Stepwise edits to a minibinder against a C_GCAxxG_C_C family protein

The target was a bacterial C_GCAxxG_C_C family protein.

Target sequence: MRKTEKSENAVCYKHNGMNCCQAVIAAYADELGLDMETVKKLGSAFGMGMGNMSGNCGALVGAQIVLGMREYSGRPISAKARSLYAQFVGKCGASTCIDIKGVTTGRVLCSCDDCVANAVDILEEMAQ

Starting minibinder: GLTLKEKLKKVKKVRRIARRKMRKVVAEFFAKNEVDDEEEGIKEAYKKTKKIRKIERRIIRRILQ

Predicted starting complex, target first:
């Protein structure tokens, strides 16, 4: 599956009633063997920066969940988690919802669609 | 007056206070309002902090004069 197609699918899920976290995970549901109700439950608490915009962007959280599902084999994956986090900040400008959406600065750094697409692009780059 | 170093220290404090206020206002909004649509919630939060952002900029401009 091409990286562009997974990114487009994630954005499509975002436009069809999912939050950013749910959307990123949903793009990987077939690969990970997850049904859509499970995906919706897993990501449900991570929209709007964990409910009050102060938490991490839901797309970042969703990407870390996918990373864990792909890579965990009984040992910590902190190095890969740090790499994903750093790449996300590099593409999106910040890690928290409130900062990315310009609520404190007046300057939007990255749209919701781009956050979701960037998260998927990073996951695919890290896989190969 | 104040040195540039002292002015910048005051600006840093003003920014910290304003950001704390804005996070509190946003948290209070979501505590009182059920928002189903993520993008609508973001838009409402942006509106709720606009006055604080304007006051912050005015204070900073006065400090740096």
């Amino acid at each position: 599956m091409r990286k562009t197609e997974k990114s487009e699918n994630a954005v499509c899920y975002k436009h069809n009633g999912m939050n950013c976290c749910q959307a990123v995970i949903a793009a990987y549901a077939d690969e990970l063997g997850l049904d859509m109700e499970t995906v919706k439950k897993l990501g449900s608490a991570f929209g709007m920066g964990m409910g009050n915009m102060s938490g991490n962007c839901g797309a970042l959280v969703g990407a870390q969940i996918v990373l864990g599902m792909r890579e965990y084999s009984g040992r910590p994956i902190s190095a890969k988690a740090r790499s994903l986090y750093a790449q996300f900040v590099g593409k999106c400008g910040a890690s928290t919802c409130i900062d990315i959406k310009g609520v404190t600065t007046g300057r939007v750094l990255c749209s919701c669609d781009d956050c979701v697409a960037n998260a998927v692009d990073i996951l695919e780059e890290m896989a190969q | 007056g104040l040195t540039l170093k002292e002015k910048l220290k005051k600006v840093k404090k003003v920014r910290r206070i304003a950001r704390r206020k804005m996070r509190k206002v946003v948290a209070e909004f979501f505590a009182k309002n059920e928002v189903d649509d993520e993008e609508e919630g973001i838009k409402e939060a942006y509106k709720k902090t606009k006055k604080i952002r304007k006051i912050e900029r005015r204070i900073i401009r006065r400090i740096l004069q």

All structures here were modelled, so every effect on binding is a prediction and not a measurement.

Step 1. E38M, in the binder's second helix, was predicted to impair binding severely. Binder Glu38 had formed a salt bridge with target Lys14, rested against Asn19 and Met48, and hydrogen-bonded to the backbone of Cys20 and Met48. With methionine, the binder could not be placed reliably. Methionine has similar reach but no carboxylate, so the loss of the polar contacts was the likely cause. The starting design remained the running best.

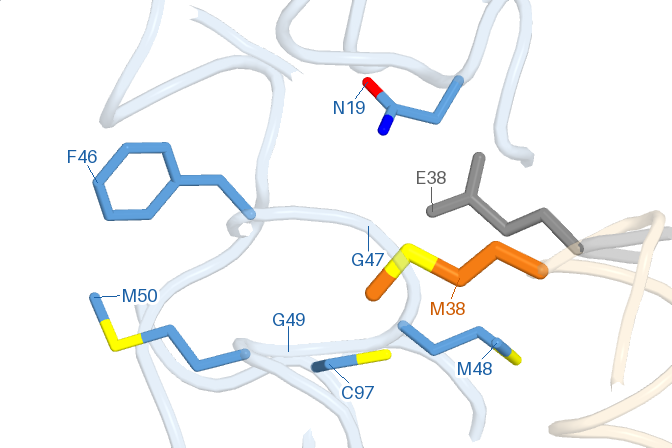
E38M laid onto the earlier pose, with the old side chain in gray, the new one in orange and target residues, including Asn19, Gly47 and Met48, in blue. Throughout, dashed lines are the polar contacts of just the one model drawn; the description keeps to bonds found in a majority of the models.

Step 2. E38D scored far below the running best and was dropped. Aspartate kept the negative charge, yet no dependable complex emerged. Being one methylene shorter, it probably could not reach both target Lys14 and the backbone groups that glutamate had engaged.

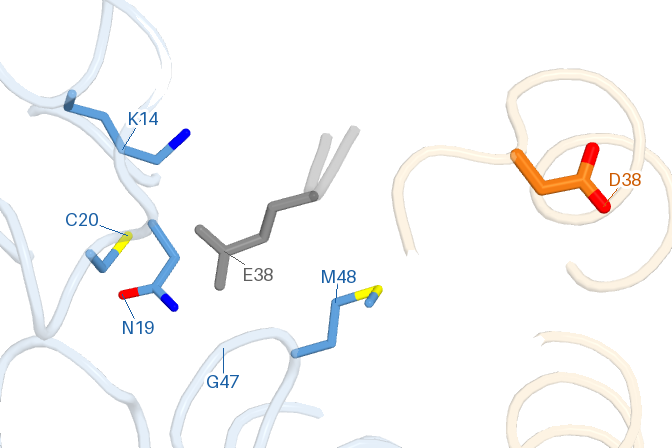
E38D laid onto the earlier pose, near target Lys14, Asn19, Cys20 and Met48.

Step 3. R19A, in the first helix, left predicted binding about unchanged and was not kept. Binder Arg19 had only grazed target Thr104 and Thr105, while alanine settled against Thr104. Elsewhere, binder Ile42 gained contact with target Cys97, and binder Ala45, Thr49 and Arg53 each gave up an interaction with target Val103 or Thr104. The arginine appeared dispensable in this design.

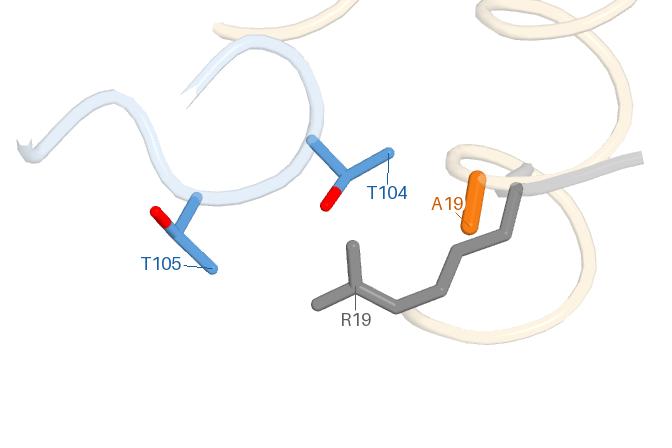
R19A beside target Thr104 and Thr105.

Step 4. F30L, in the first helix, was strongly disfavored by the calculation and was discarded. The ring of binder Phe30 had lain against target Met48, Asn52 and Met53, whereas the leucine variant had no well-defined position on the target. Methionine side chains often pair well with aromatic faces, and a smaller, branched group may have fitted this loop surface poorly.

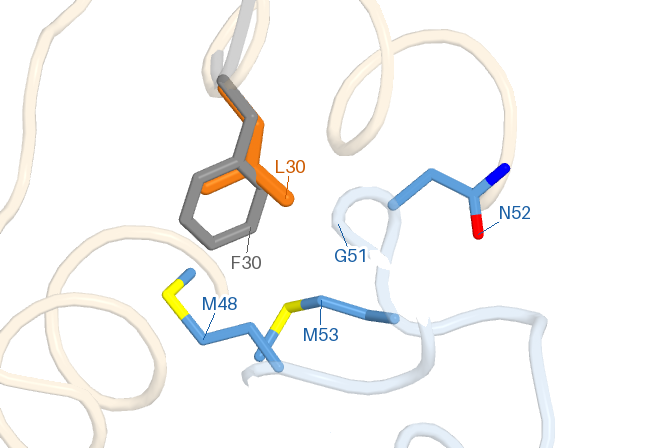
F30L with target Met48, Gly51, Asn52 and Met53.

Step 5. A27E, also in the first helix, was predicted to destabilize the complex greatly and was rejected. Binder Ala27 had made only glancing contact with target Asn52, and the variant gave no trustworthy arrangement to inspect. A larger, charged side chain may have crowded that loop, but the contacts did not establish a cause.

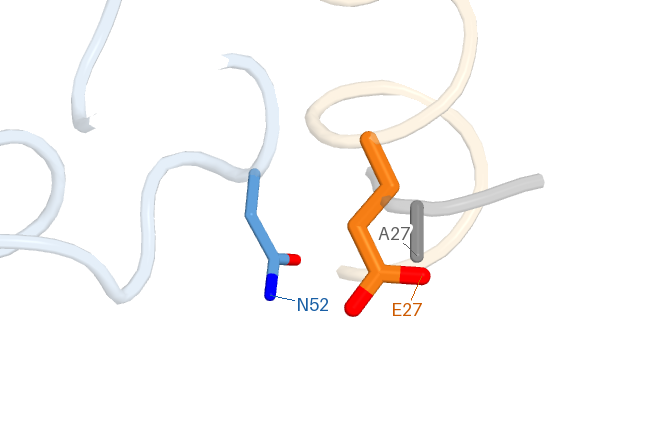
A27E next to target Asn52.

Step 6. E38L scored far below the running best and was set aside. As with methionine and aspartate, the binder's placement became uncertain. Leucine could offer neither the salt bridge to target Lys14 nor the hydrogen bonds to the target backbone. Together, these variants suggested that the site needed both the carboxylate and the length of glutamate.

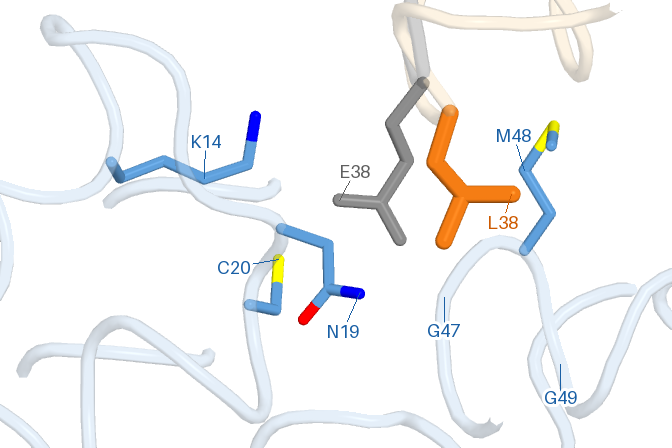
E38L laid onto the earlier pose, near target Lys14, Asn19, Cys20 and Met48.

Step 7. A45V, in the second helix, was predicted to impair binding and was not adopted. Binder Ala45 had sat against target Val103. Valine touched both Val103 and Met53, but binder Thr49 lost its hydrogen bond to the Val103 backbone. The added bulk may have nudged the helix off this loop, costing more than the new packing returned.

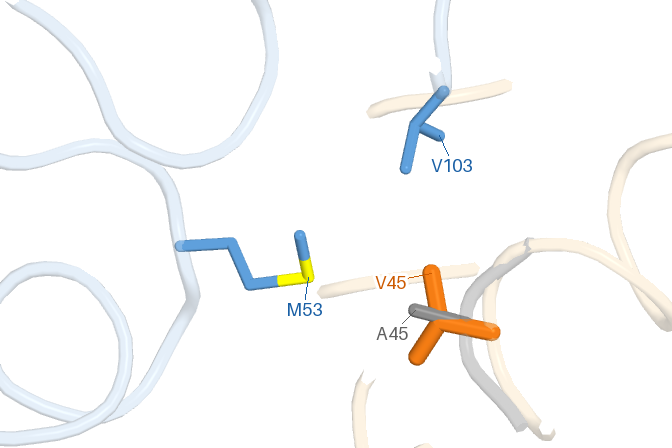
A45V with target Met53 and Val103.

Step 8. E39Q, in the second helix, scored about level with the running best, which stayed in place. Binder Glu39 had formed a salt bridge with target Lys14 but also lay near the negative charge of target Asp113. Glutamine made no lasting contact, so an attraction and a repulsion may have been removed together. Binder Val26 also lost target Met53, and binder Glu38 lost Asn19 and its hydrogen bond to Cys20, without an evident net cost.

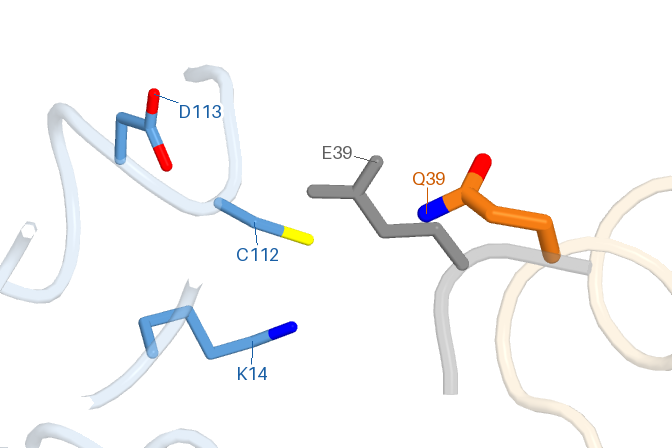
E39Q near target Lys14, Cys112 and Asp113.

Step 9. F30S was disfavored by the calculation and was not kept. Of the target residues under the ring, serine retained only Asn52. Binder Phe29 picked up target Met53, while binder Glu38 and Ile42 reached target Gly47 and Cys97, respectively. However, Ile42 lost Met53 and binder Ala45 lost target Val103. This repacking may have partly made up for the missing ring, which could explain why serine fared less badly than leucine.

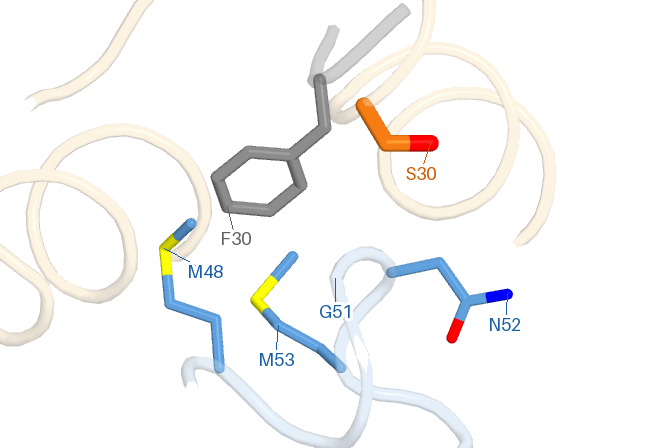
F30S with target Met48, Gly51, Asn52 and Met53.

Step 10. E39L was essentially neutral in the calculation and was not carried forward. Like glutamine, leucine gave up the salt bridge to target Lys14 and found no persistent partner. Binder Tyr46 also lost its hydrogen bond to the backbone of target Gly106. Since both polar and nonpolar replacements were tolerated, binder Glu39 seemed to matter far less than its neighbor Glu38.

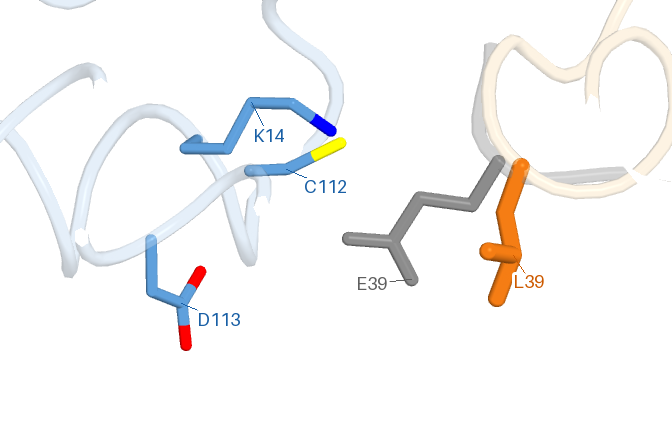
E39L near target Lys14, Cys112 and Asp113.

Step 11. Y46H, in the second helix, was predicted to improve binding and became the running best. Binder Tyr46 had lain along target Gly102, Val103 and Gly106, with a hydrogen bond to the Gly106 backbone. Histidine stayed against Val103 but bonded to the backbone of target Lys101, while binder Ile42 lost contact with target Met53. The smaller ring may have suited this loop by placing a polar atom near Lys101 while still covering the valine.

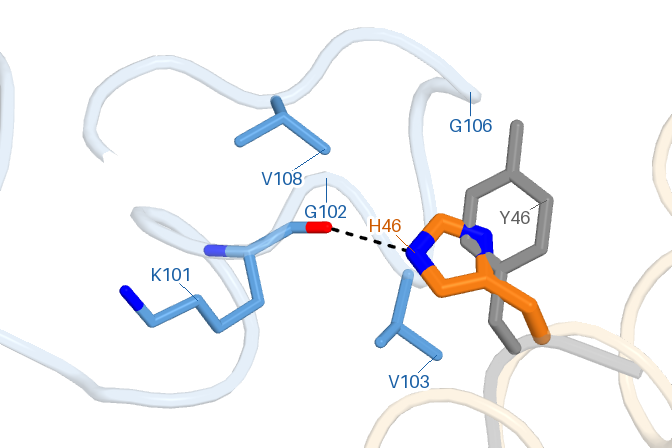
Y46H among target Lys101, Gly102, Val103 and Gly106.

Step 12. R57E, made on the design carrying His46, had no appreciable effect on predicted binding and was not retained. Neither arginine nor glutamate at this second-helix position held a consistent contact with the target, which probably explained why even a charge reversal was tolerated.

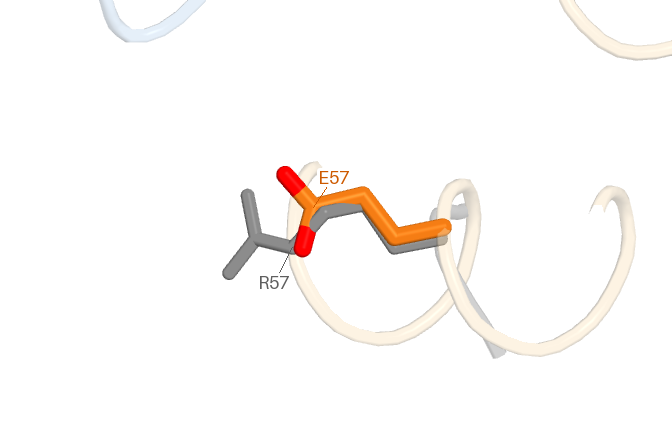
R57E, with no target residue close enough to be drawn.

Step 13. H46K scored below the running best, so histidine stayed. Lysine preserved both the hydrogen bond to the backbone of target Lys101 and the packing against Val103. The losses lay elsewhere: binder Val26 left target Met53, and binder Glu38 lost Asn19 and its bond to Cys20. Those same losses had carried no clear penalty in step 8, so the contacts did not fully explain the result. A flexible chain may simply have been costlier to hold in place than a ring.

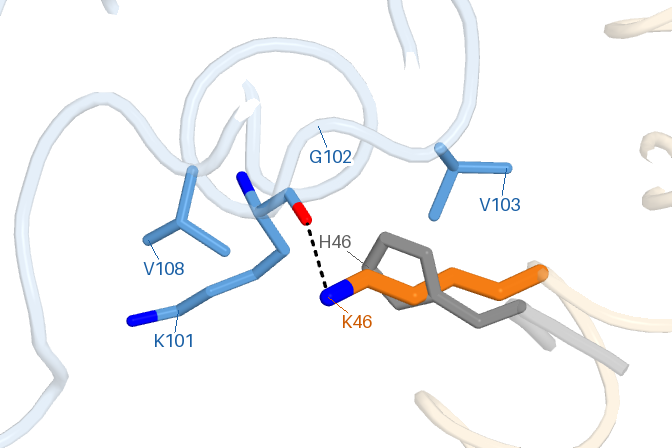
H46K among target Lys101, Gly102, Val103 and Val108.

Step 14. A45K was predicted to destabilize the complex severely and was discarded. In the running best, binder Ala45 was tucked against target Met53 and Val103, but with lysine no convincing binding geometry was found. A long, charged side chain probably suited this nonpolar spot even less than valine had, and both results pointed to limited room.

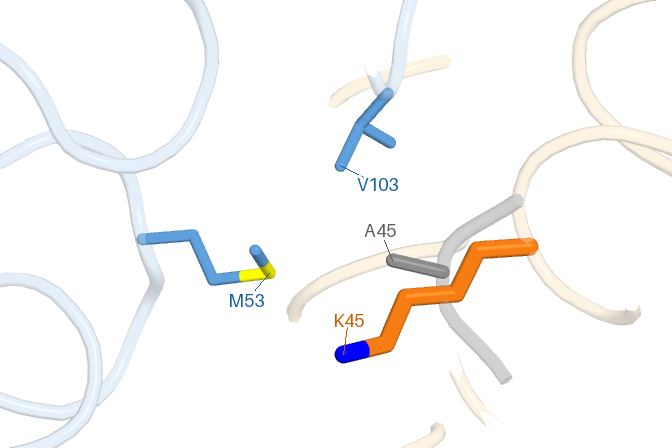
A45K with target Met53 and Val103.

Step 15. F30I was heavily disfavored by the calculation, and phenylalanine was retained. Without the ring against target Met48, Asn52 and Met53, the binder again lacked a reliable placement. Leucine, serine and isoleucine had all fallen short, and the two hydrophobic ones had done worst. This suggested that the flat aromatic shape mattered more than hydrophobicity alone.

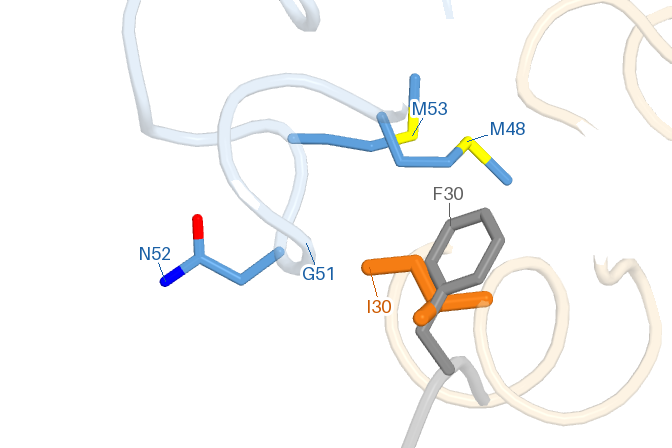
F30I with target Met48, Gly51, Asn52 and Met53.

Step 16. R23H, in the first helix, was predicted to stabilize the complex and became the running best. Binder Arg23 had leaned on target Ile98 and formed a salt bridge with Asp99. Histidine kept the Ile98 contact and added both packing and a hydrogen bond with target Ser54. Binder Arg19 took over the salt bridge to Asp99, although binder Glu38 lost its bond to the backbone of target Cys20. The gain plausibly came from engaging Ser54 while Asp99 still had a partner.

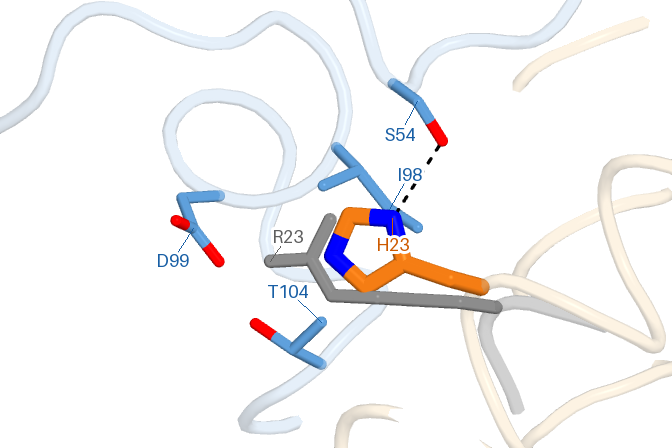
R23H with target Ser54, Ile98, Asp99 and Thr104.

The best design overall carried Y46H and R23H. It scored far above the starting design, and its interface was modelled with confidence.

Final sequence: GLTLKEKLKKVKKVRRIARRKMHKVVAEFFAKNEVDDEEEGIKEAHKKTKKIRKIERRIIRRILQ

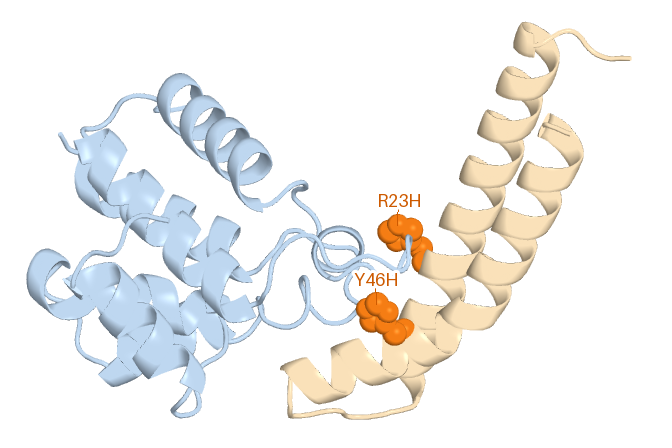
The final complex, with the target in pale blue, the binder in pale orange and the side chains from R23H and Y46H as orange spheres.

Against this target, the predictions favored a binder anchored by Glu38 and Phe30. Position 38 appeared to need a carboxylate long enough to reach target Lys14 and the Met48 backbone, and position 30 an aromatic ring to lie on target Met48, Asn52 and Met53. Histidine was the preferred residue among those tried at binder positions 23 and 46, where a compact polar ring combined packing with a hydrogen bond, to target Ser54 and the Lys101 backbone respectively. Binder position 45 did best as a small alanine against target Val103.

Other binder residues supported the modelled interface but were never varied. Met22 rested on target Thr104, Val26 on Met53 and Ile98, and Ile42 on Lys101, while Thr49 and Arg53 bonded to the Val103 backbone. Binder positions 39 and 57 tolerated change. So did Arg19, but it was tested only before it paired with target Asp99.

The predictions argued against shortening or neutralizing binder Glu38, replacing Phe30 with an aliphatic or small polar residue, enlarging Ala45, or placing lysine at position 46 or glutamate at position 27.